User: The target is the riboflavin biosynthesis protein RibD from Alphaproteobacteria.

Target sequence: MSELARVWSESETDFMARALTLARSGLGLTQPNPSVGCVLVKGGEIVGEGRTQAGGRPHAEAVALAMAGRAARGATAFVTLEPCAHTSLRGPACSDSLIAAGVRAVIISVLDPDVRTCGEGAARLRAAGIDVSVGLLADEGEAQIAGFAKRLRTGLPWVHIGVPTPQFDAVLIEGEADGLLAHLTGLGQAGVMRLCLPSGSPAALAAEALGLVDSCDPD

Starting minibinder: QRDEFDFEEFLEDISEKVADKFGDAKFIVVVVFRPGDDDFDDDDTVTAIVEVYTDDGLHEFEYEGYLYQ

Modelled complex:
Amino acid sequence: MSELARVWSESETDFMARALTLARSGLGLTQPNPSVGCVLVKGGEIVGEGRTQAGGRPHAEAVALAMAGRAARGATAFVTLEPCAHTSLRGPACSDSLIAAGVRAVIISVLDPDVRTCGEGAARLRAAGIDVSVGLLADEGEAQIAGFAKRLRTGLPWVHIGVPTPQFDAVLIEGEADGLLAHLTGLGQAGVMRLCLPSGSPAALAAEALGLVDSCDPD
Amino acid sequence: QRDEFDFEEFLEDISEKVADKFGDAKFIVVVVFRPGDDDFDDDDTVTAIVEVYTDDGLHEFEYEGYLYQ
């Protein structure tokens, strides 16, 4: 089943851009959980929206569904990251919540980067008769969850050199080359996904020398 | 009415307080908590957990700043 050739309408792109804006506002608040945005649309109008709340719960879909109430029935959900298919210790699966609400369609920016579960949320939604499309604004969606994906794959945070902002999970304002990799590993284990090292700092210079940098602010 | 929050100044204040209390540190990590949309904290504050690693081990404290200065 191929989802690569879908042509997106201007309104669909606008609604996903809104969901991505919501998700961006949660960056730095939700570790170790990714910040997700969700917009529910019916008849061309937003009937509910939300993002992952501080600490990771409730999830974006739950917030959006709570806002929409019964208007969620027959709506299209725009979600920045694939809704999970499995109940966890932290709550019910978001795919089940969308199914129970009676949404008609789900448009997903990025699939779950966990190779063990990638595609399972979409499959569960489709099995319930919901129209599922994937890939809308995927480049921005992938960039927003890059730290989540890197930590999942490697146990390490995404290391950014630049001007610190509150959208980072942590800032390493002092550090040295000796022991740096071990310290980054500890930060990843503690749940840090997006780490900033201030431009020109000794820690930033050390990270560059050790090949540990993922991105940096433009020169 | 509101001035924009100066996050760099917030971090500099933390660095100064750490230097006063601990002197030399090997690592200083600031884990930042911003006010959420519906949190019950004062909207005028930013909270950080500061982790200071010295030869004696890990020291941890909360530091609170204000969005208006």
């Amino acid at each position: 089943m191929s989802e690569l050739a879908r042509v997106w309408s201007e309104s669909e792109t606008d609604f996903m851009a809104r969901a991505l804006t919501l998700a961006r506002s949660g960056l730095g608040l939700t570790q170790p959980n990714p910040s997700v945005g969700c917009v529910l649309v019916k008849g061309g109008e937003i009937v509910g929206e939300g993002r992952t709340q501080a600490g990771g719960r409730p999830h974006a879909e739950a917030v959006a569904l709570a806002m929409a109430g019964r208007a969620a029935r027959g709506a299209t959900a725009f979600v920045t990251l694939e809704p999970c298919a499995h109940t966890s210790l932290r709550g019910p699966a978001c795919s089940d919540s969308l199914i129970a609400a009676g949404v008609r369609a789900v448009i997903i920016s990025v699939l779950d980067p966990d190779v063990r579960t990638c595609g399972e949320g979409a499959a569960r939604l489709r099995a319930a008769g919901i129209d599922v499309s994937v890939g809308l604004l995927a480049d921005e969606g992938e960039a927003q969850i890059a730290g989540f994906a890197k930590r999942l794959r490697t146990g390490l945070p995404w290391v950014h050199i630049g001007v610190p902002t509150p959208q980072f999970d942590a800032v390493l304002i002092e550090g040295e080359a000796d022991g740096l990799l071990a310290h980054l590993t500890g930060l990843g284990q503690a749940g840090v996904m997006r780490l900033c090292l201030p431009s020109g700092s000794p820690a930033a210079l050390a990270a560059e020398a050790l090949g540990l940098v993922d991105s940096c602010d433009p020169d | 009415q509101r001035d924009e929050f100066d996050f760099e100044e917030f971090l500099e204040d933390i660095s100064e307080k750490v230097a006063d209390k601990f002197g030399d540190a090997k690592f200083i990590v600031v884990v930042v908590f911003r006010p959420g949309d519906d949190d019950f904290d004062d909207d005028d504050t930013v909270t950080a957990i500061v982790e200071v690693y010295t030869d004696d081990g890990l020291h941890e404290f909360e530091y609170e700043g204000y969005l208006y200065q």

Model: All structures and binding effects here come from computation, not measurement.

User: Is the candidate with tyrosine in place of the binder's Phe7 a poorer binder than the starting design?

Model: No, it is predicted to be equivalent. Either ring, projecting from the binder's first helix, rests against target Pro164, Thr165, Pro166 and Val171. The added hydroxyl finds no new partner.

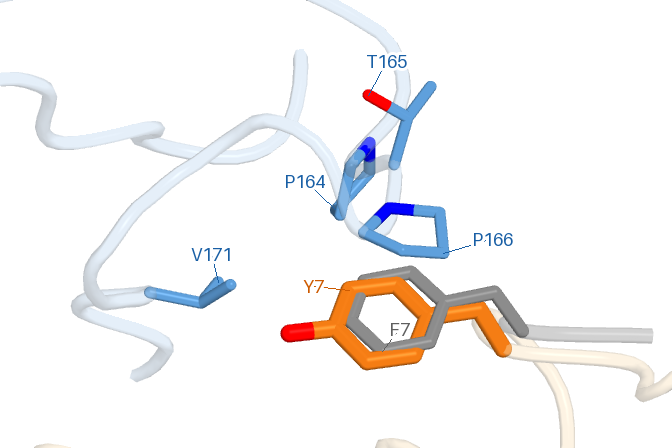
Tyrosine (orange) in place of Phe7 (gray), with target Pro164, Thr165, Pro166 and Val171 in blue. Only one of the repeated predictions is pictured each time, with dashes for its possible hydrogen bonds; the description keeps to bonds found in a majority of the models.

User: Would asparagine in place of Arg34, plus histidine in place of Asp38, make the binder better?

Model: Probably not; predicted binding looks unchanged. In a binder loop, Arg34 hydrogen-bonds to the backbone of target Leu27 and touches target Leu29 and Pro166. The shorter asparagine loses all this, and position 38 has no lasting contact either way. Binder Leu11 also leaves target Val171, so these contacts seem dispensable here.

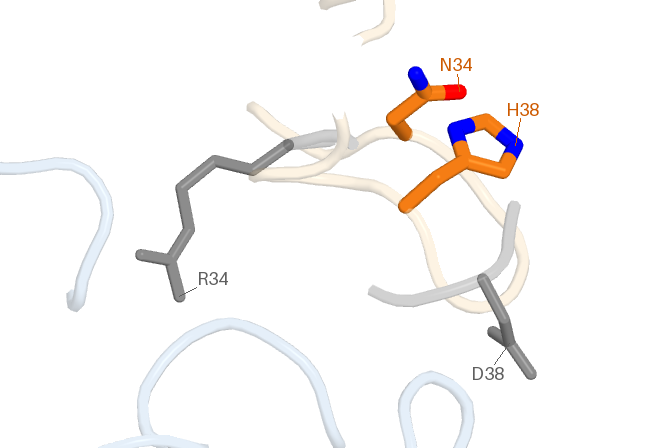
Asparagine in place of Arg34 and histidine in place of Asp38, with the old binder overlaid on the new pose.

User: Do leucine in place of Phe7, valine in place of Leu11, histidine in place of Ile28 and tryptophan in place of Asp37 leave binding unchanged?

Model: No, predicted binding falls sharply, and the candidate cannot be placed reliably on the target. Beforehand, binder Phe7 and Leu11 on the helix and Ile28 on the first strand cover a patch including target Pro164, Val171 and Ile173, while binder Asp37 forms a salt bridge with target Arg51. Smaller or more polar side chains plausibly undo that hydrophobic packing, but no single mutation can be blamed.

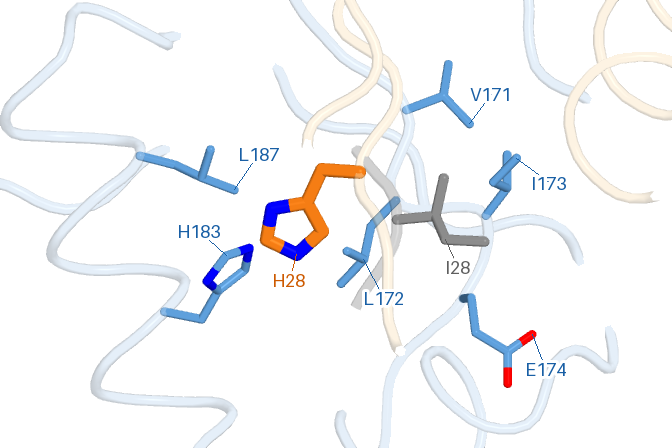
Histidine in place of Ile28, overlaid on the earlier pose near target Val171, Ile173 and Glu174.

User: Is a candidate with leucine in place of Glu8, tyrosine in place of Ile28, threonine in place of Val29 and tyrosine in place of Val31 worth pursuing?

Model: No, it is predicted to bind worse, despite added contacts. Binder Leu8 settles against target Val163 and Pro164, binder Thr29 hydrogen-bonds to target His183, and binder Tyr31 meets target Ala170 and Val192. However, binder position 28 loses its backbone hydrogen bonds to target Ile173 and Glu174. Disturbed strand pairing may outweigh the gains, even with a new backbone bond from binder Lys26 to target Gly175.

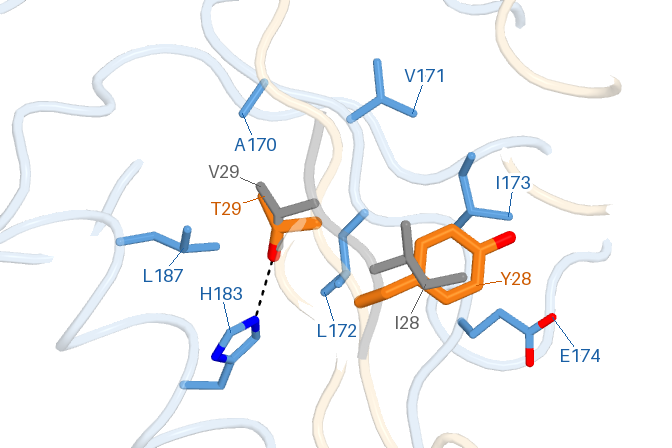
Tyrosine in place of Ile28 and threonine in place of Val29, near target Ile173, Glu174, His183 and Leu187.

User: Arginine in place of Lys26: keep or toss, binding-wise?

Model: Either; computed binding is unaffected, so the starting design stays. On the binder's first strand, lysine only grazes the target, whereas arginine forms salt bridges with target Glu176 and Asp178. The charges suit this acidic loop, but competition from water may cancel the benefit.

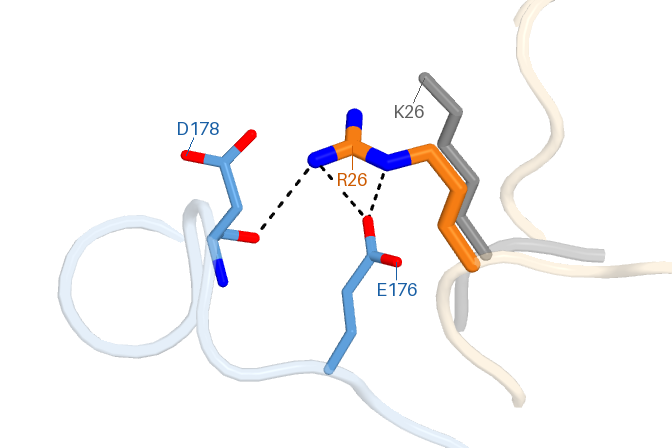
Arginine in place of Lys26, with target Glu176 and Asp178.

User: Is the candidate with valine in place of Ile28 a poorer binder?

Model: No, it is predicted to bind better and becomes the best design so far. Valine keeps both the backbone hydrogen bonds and the packing with target Ile173 and Glu174. Both side chains are beta-branched and suit a strand. The smaller may fit more easily, though the contacts don't explain the gain.

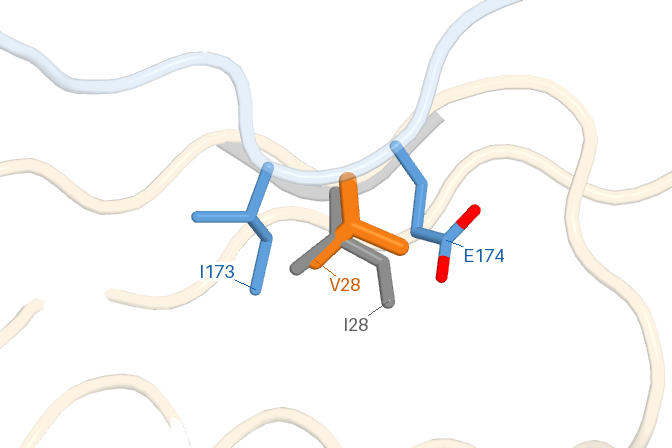
Valine in place of Ile28, with target Ile173 and Glu174.

User: Would tryptophan in place of Arg2, lysine in place of Val31, serine in place of Asp38 and alanine in place of Leu67 improve that design?

Model: Probably, yes; modelled binding improves, and all four carry forward. Binder Trp2 lies against target Pro166, where arginine had no stable contact, and aromatic rings often pair well with proline. Binder position 31 still only brushes the target, while loop positions 38 and 67 remain unengaged. Tryptophan is a plausible contributor, but its effect isn't isolated.

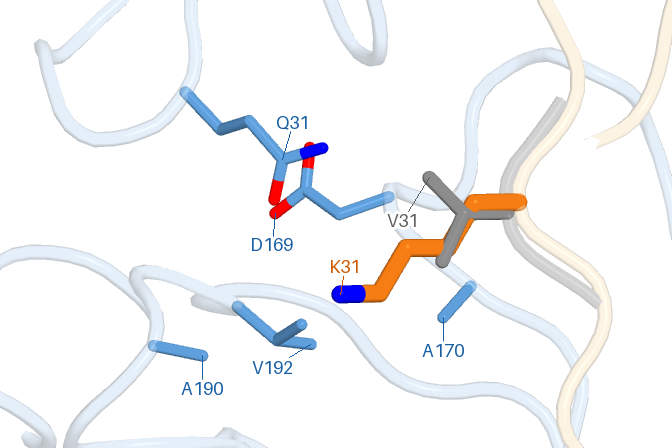
Lysine in place of Val31, near target Asp169, Ala170, Ala190 and Val192.

User: Does tryptophan in place of Tyr53 leave binding unchanged?

Model: Yes, the prediction is about the same. From the binder's second strand, either ring leans on target His183, and the larger one reaches nothing new.

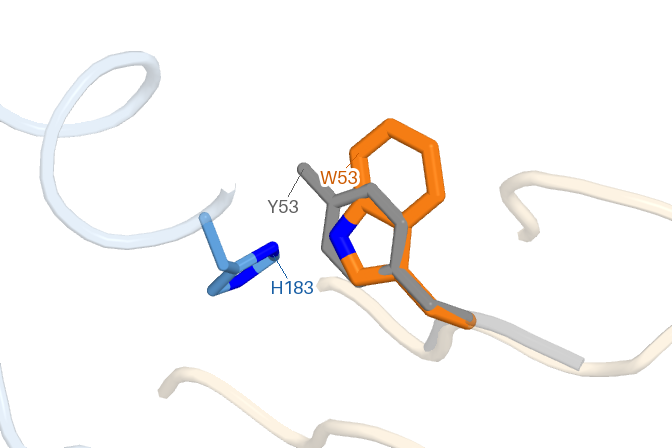
Tryptophan in place of Tyr53, with target His183.

User: Is methionine in place of Lys31, with glycine in place of Ser38, worth pursuing?

Model: Not for binding, which is expected to stay level. Methionine turns a glancing contact with target Ala170 into nonpolar packing, and the loop glycine just reaches target Arg51. These additions seem too small to matter.

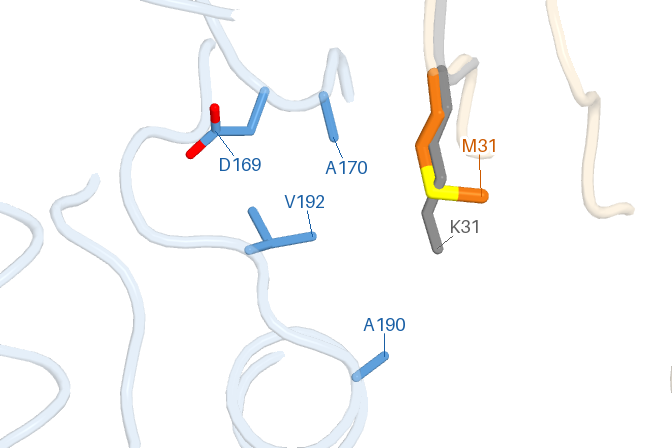
Methionine in place of Lys31, with target Asp169, Ala170, Ala190 and Val192.

User: Isoleucine in place of Val29: keep or toss?

Model: Either; predicted binding holds steady, so valine stays. On the binder's first strand, valine touches target His183 and Leu187, while isoleucine touches target Leu172 and Leu187. Binder Phe27 meanwhile loses target Leu172, suggesting that packing is merely redistributed.

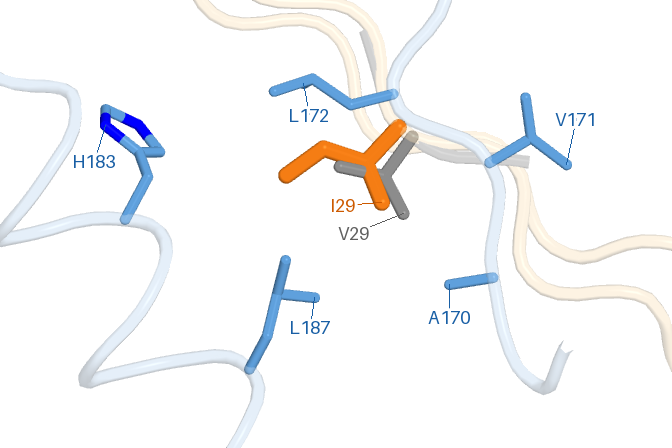
Isoleucine in place of Val29, near target Leu172, His183 and Leu187.

User: Is a candidate with tyrosine in place of Lys17, threonine in place of Val29, glutamate in place of Asp37 and tryptophan in place of Tyr53 poorer than the best design so far?

Model: No, it is modelled as an equivalent binder. Threonine, similar in shape to valine, keeps touching target Leu187 and trades packing on target His183 for a hydrogen bond. Binder Trp53 stays against that histidine, Tyr17 makes no lasting contact, and Glu37 skims target Ala54. Elsewhere, binder Leu11 gains target Val171 and binder Ser15 hydrogen-bonds to target Glu174, without evident benefit.

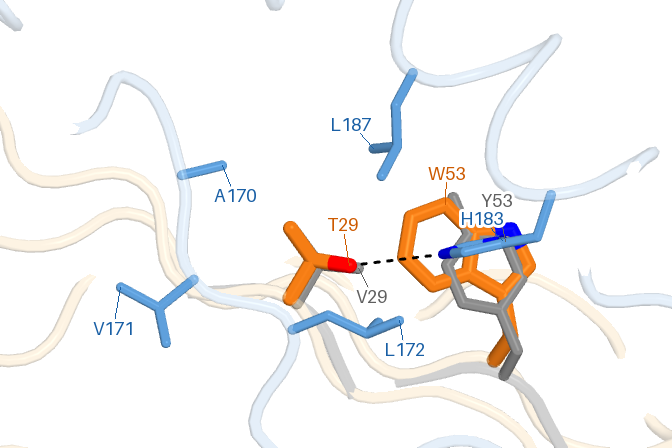
Threonine in place of Val29 and tryptophan in place of Tyr53, near target His183 and Leu187.

User: Would glycine in place of Glu4 and aspartate in place of Val32 make the binder better?

Model: Probably, yes; predicted binding rises, and both mutations carry forward. In the design they modify, the binder's loop residue Val32 has no stable contact. Aspartate hydrogen-bonds to target Gln31 and restores a backbone bond to target Asp169 seen in the starting design, so a polar group may suit this spot.

Binder Phe5 and Phe33 also gain packing against target Pro166, and binder Lys31 against target Ala170, while binder Arg34 loses target Leu27 and Pro166. Position 4 stays off the interface, but glycine could let its loop adjust, so the credit belongs to the pair.

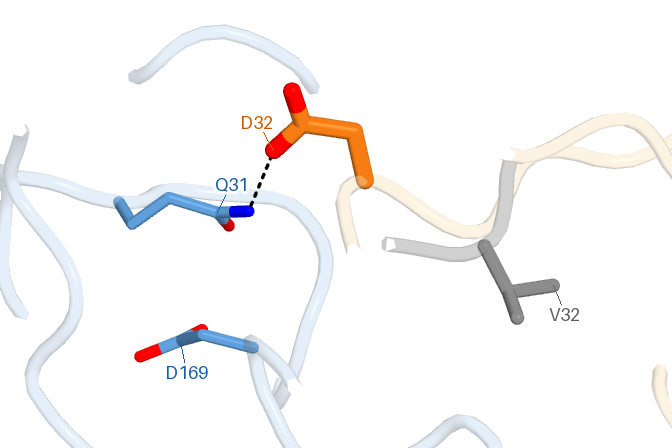
Aspartate in place of Val32, with target Gln31 and Asp169.

User: Do alanine in place of Ser15 and tryptophan in place of Tyr53 leave binding unchanged?

Model: Yes, as computed. On the binder's helix, serine grazes target Ile173 and Glu174, and alanine grazes only Ile173. Tryptophan takes over tyrosine's contact with target His183.

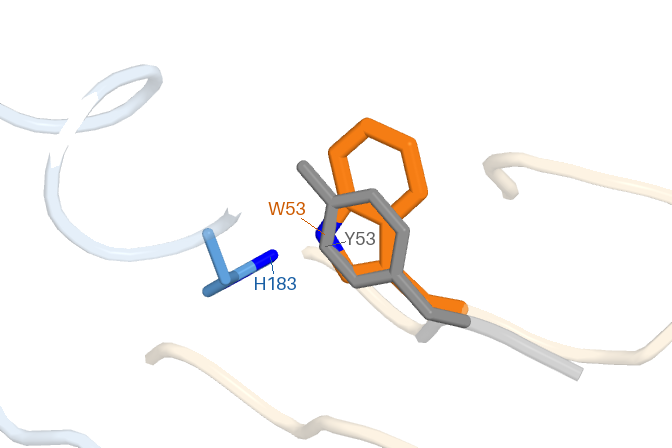
Tryptophan in place of Tyr53, beside target His183.

User: Is alanine in place of Ser15 worth pursuing alone?

Model: Not for binding; the prediction is unchanged. Alanine again only skims target Ile173, so the serine hydroxyl appears to contribute little at this edge.

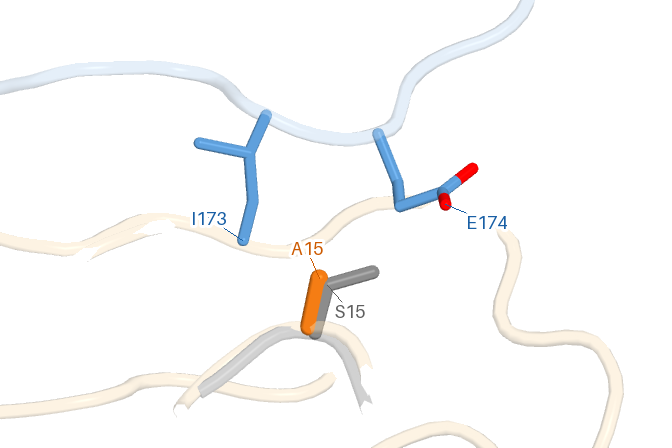
Alanine in place of Ser15, with target Ile173 and Glu174.

User: Tryptophan in place of Tyr53, alone on the best design so far: keep or toss?

Model: Either; modelled binding is unaffected, and tyrosine stays. Tryptophan keeps the packing against target His183 and this time adds a hydrogen bond to it, which may simply replace one with water.

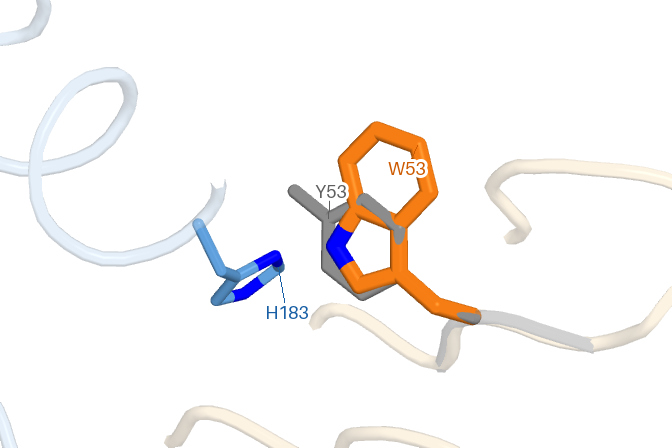
Tryptophan in place of Tyr53, next to target His183.

User: Which design is best overall, and what does this target want?

Model: The best has tryptophan in place of Arg2, glycine in place of Glu4, valine in place of Ile28, lysine in place of Val31, aspartate in place of Val32, serine in place of Asp38 and alanine in place of Leu67. It is predicted to bind far better than the start, with a confidently modelled interface.

Its sequence: QWDGFDFEEFLEDISEKVADKFGDAKFVVVKDFRPGDSDFDDDDTVTAIVEVYTDDGLHEFEYEGYAYQ

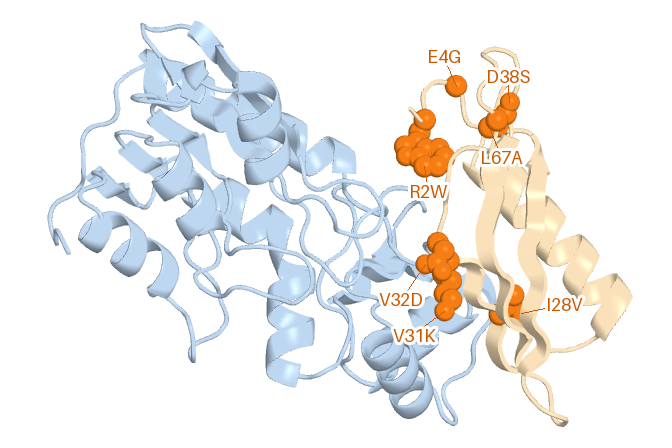
The final complex, with the target pale blue, the binder pale orange and side chains that differ from the start as orange spheres.

The predictions favor backbone pairing of binder positions 28, 30 and 32 with target Ile173 and Glu174, Val171, and Asp169, respectively. Valine does best among the residues tried at 28, and aspartate at 32 is favored together with glycine at 4.

Mostly hydrophobic packing surrounds that pairing. Binder Trp2, Phe5, Phe7 and Phe33 gather around target Pro166, and binder Leu11 covers target Pro164 and Ile173. Binder Phe27, a beta-branched residue at 29 and an aromatic at 53 meet the target helix carrying His183 and Leu187.

The predictions argue against combinations that put a ring at binder position 28 while shrinking the helix's hydrophobic residues or crowding the strand. Extra salt bridges from position 26, or hydrogen bonds to target His183, bring no predicted gain.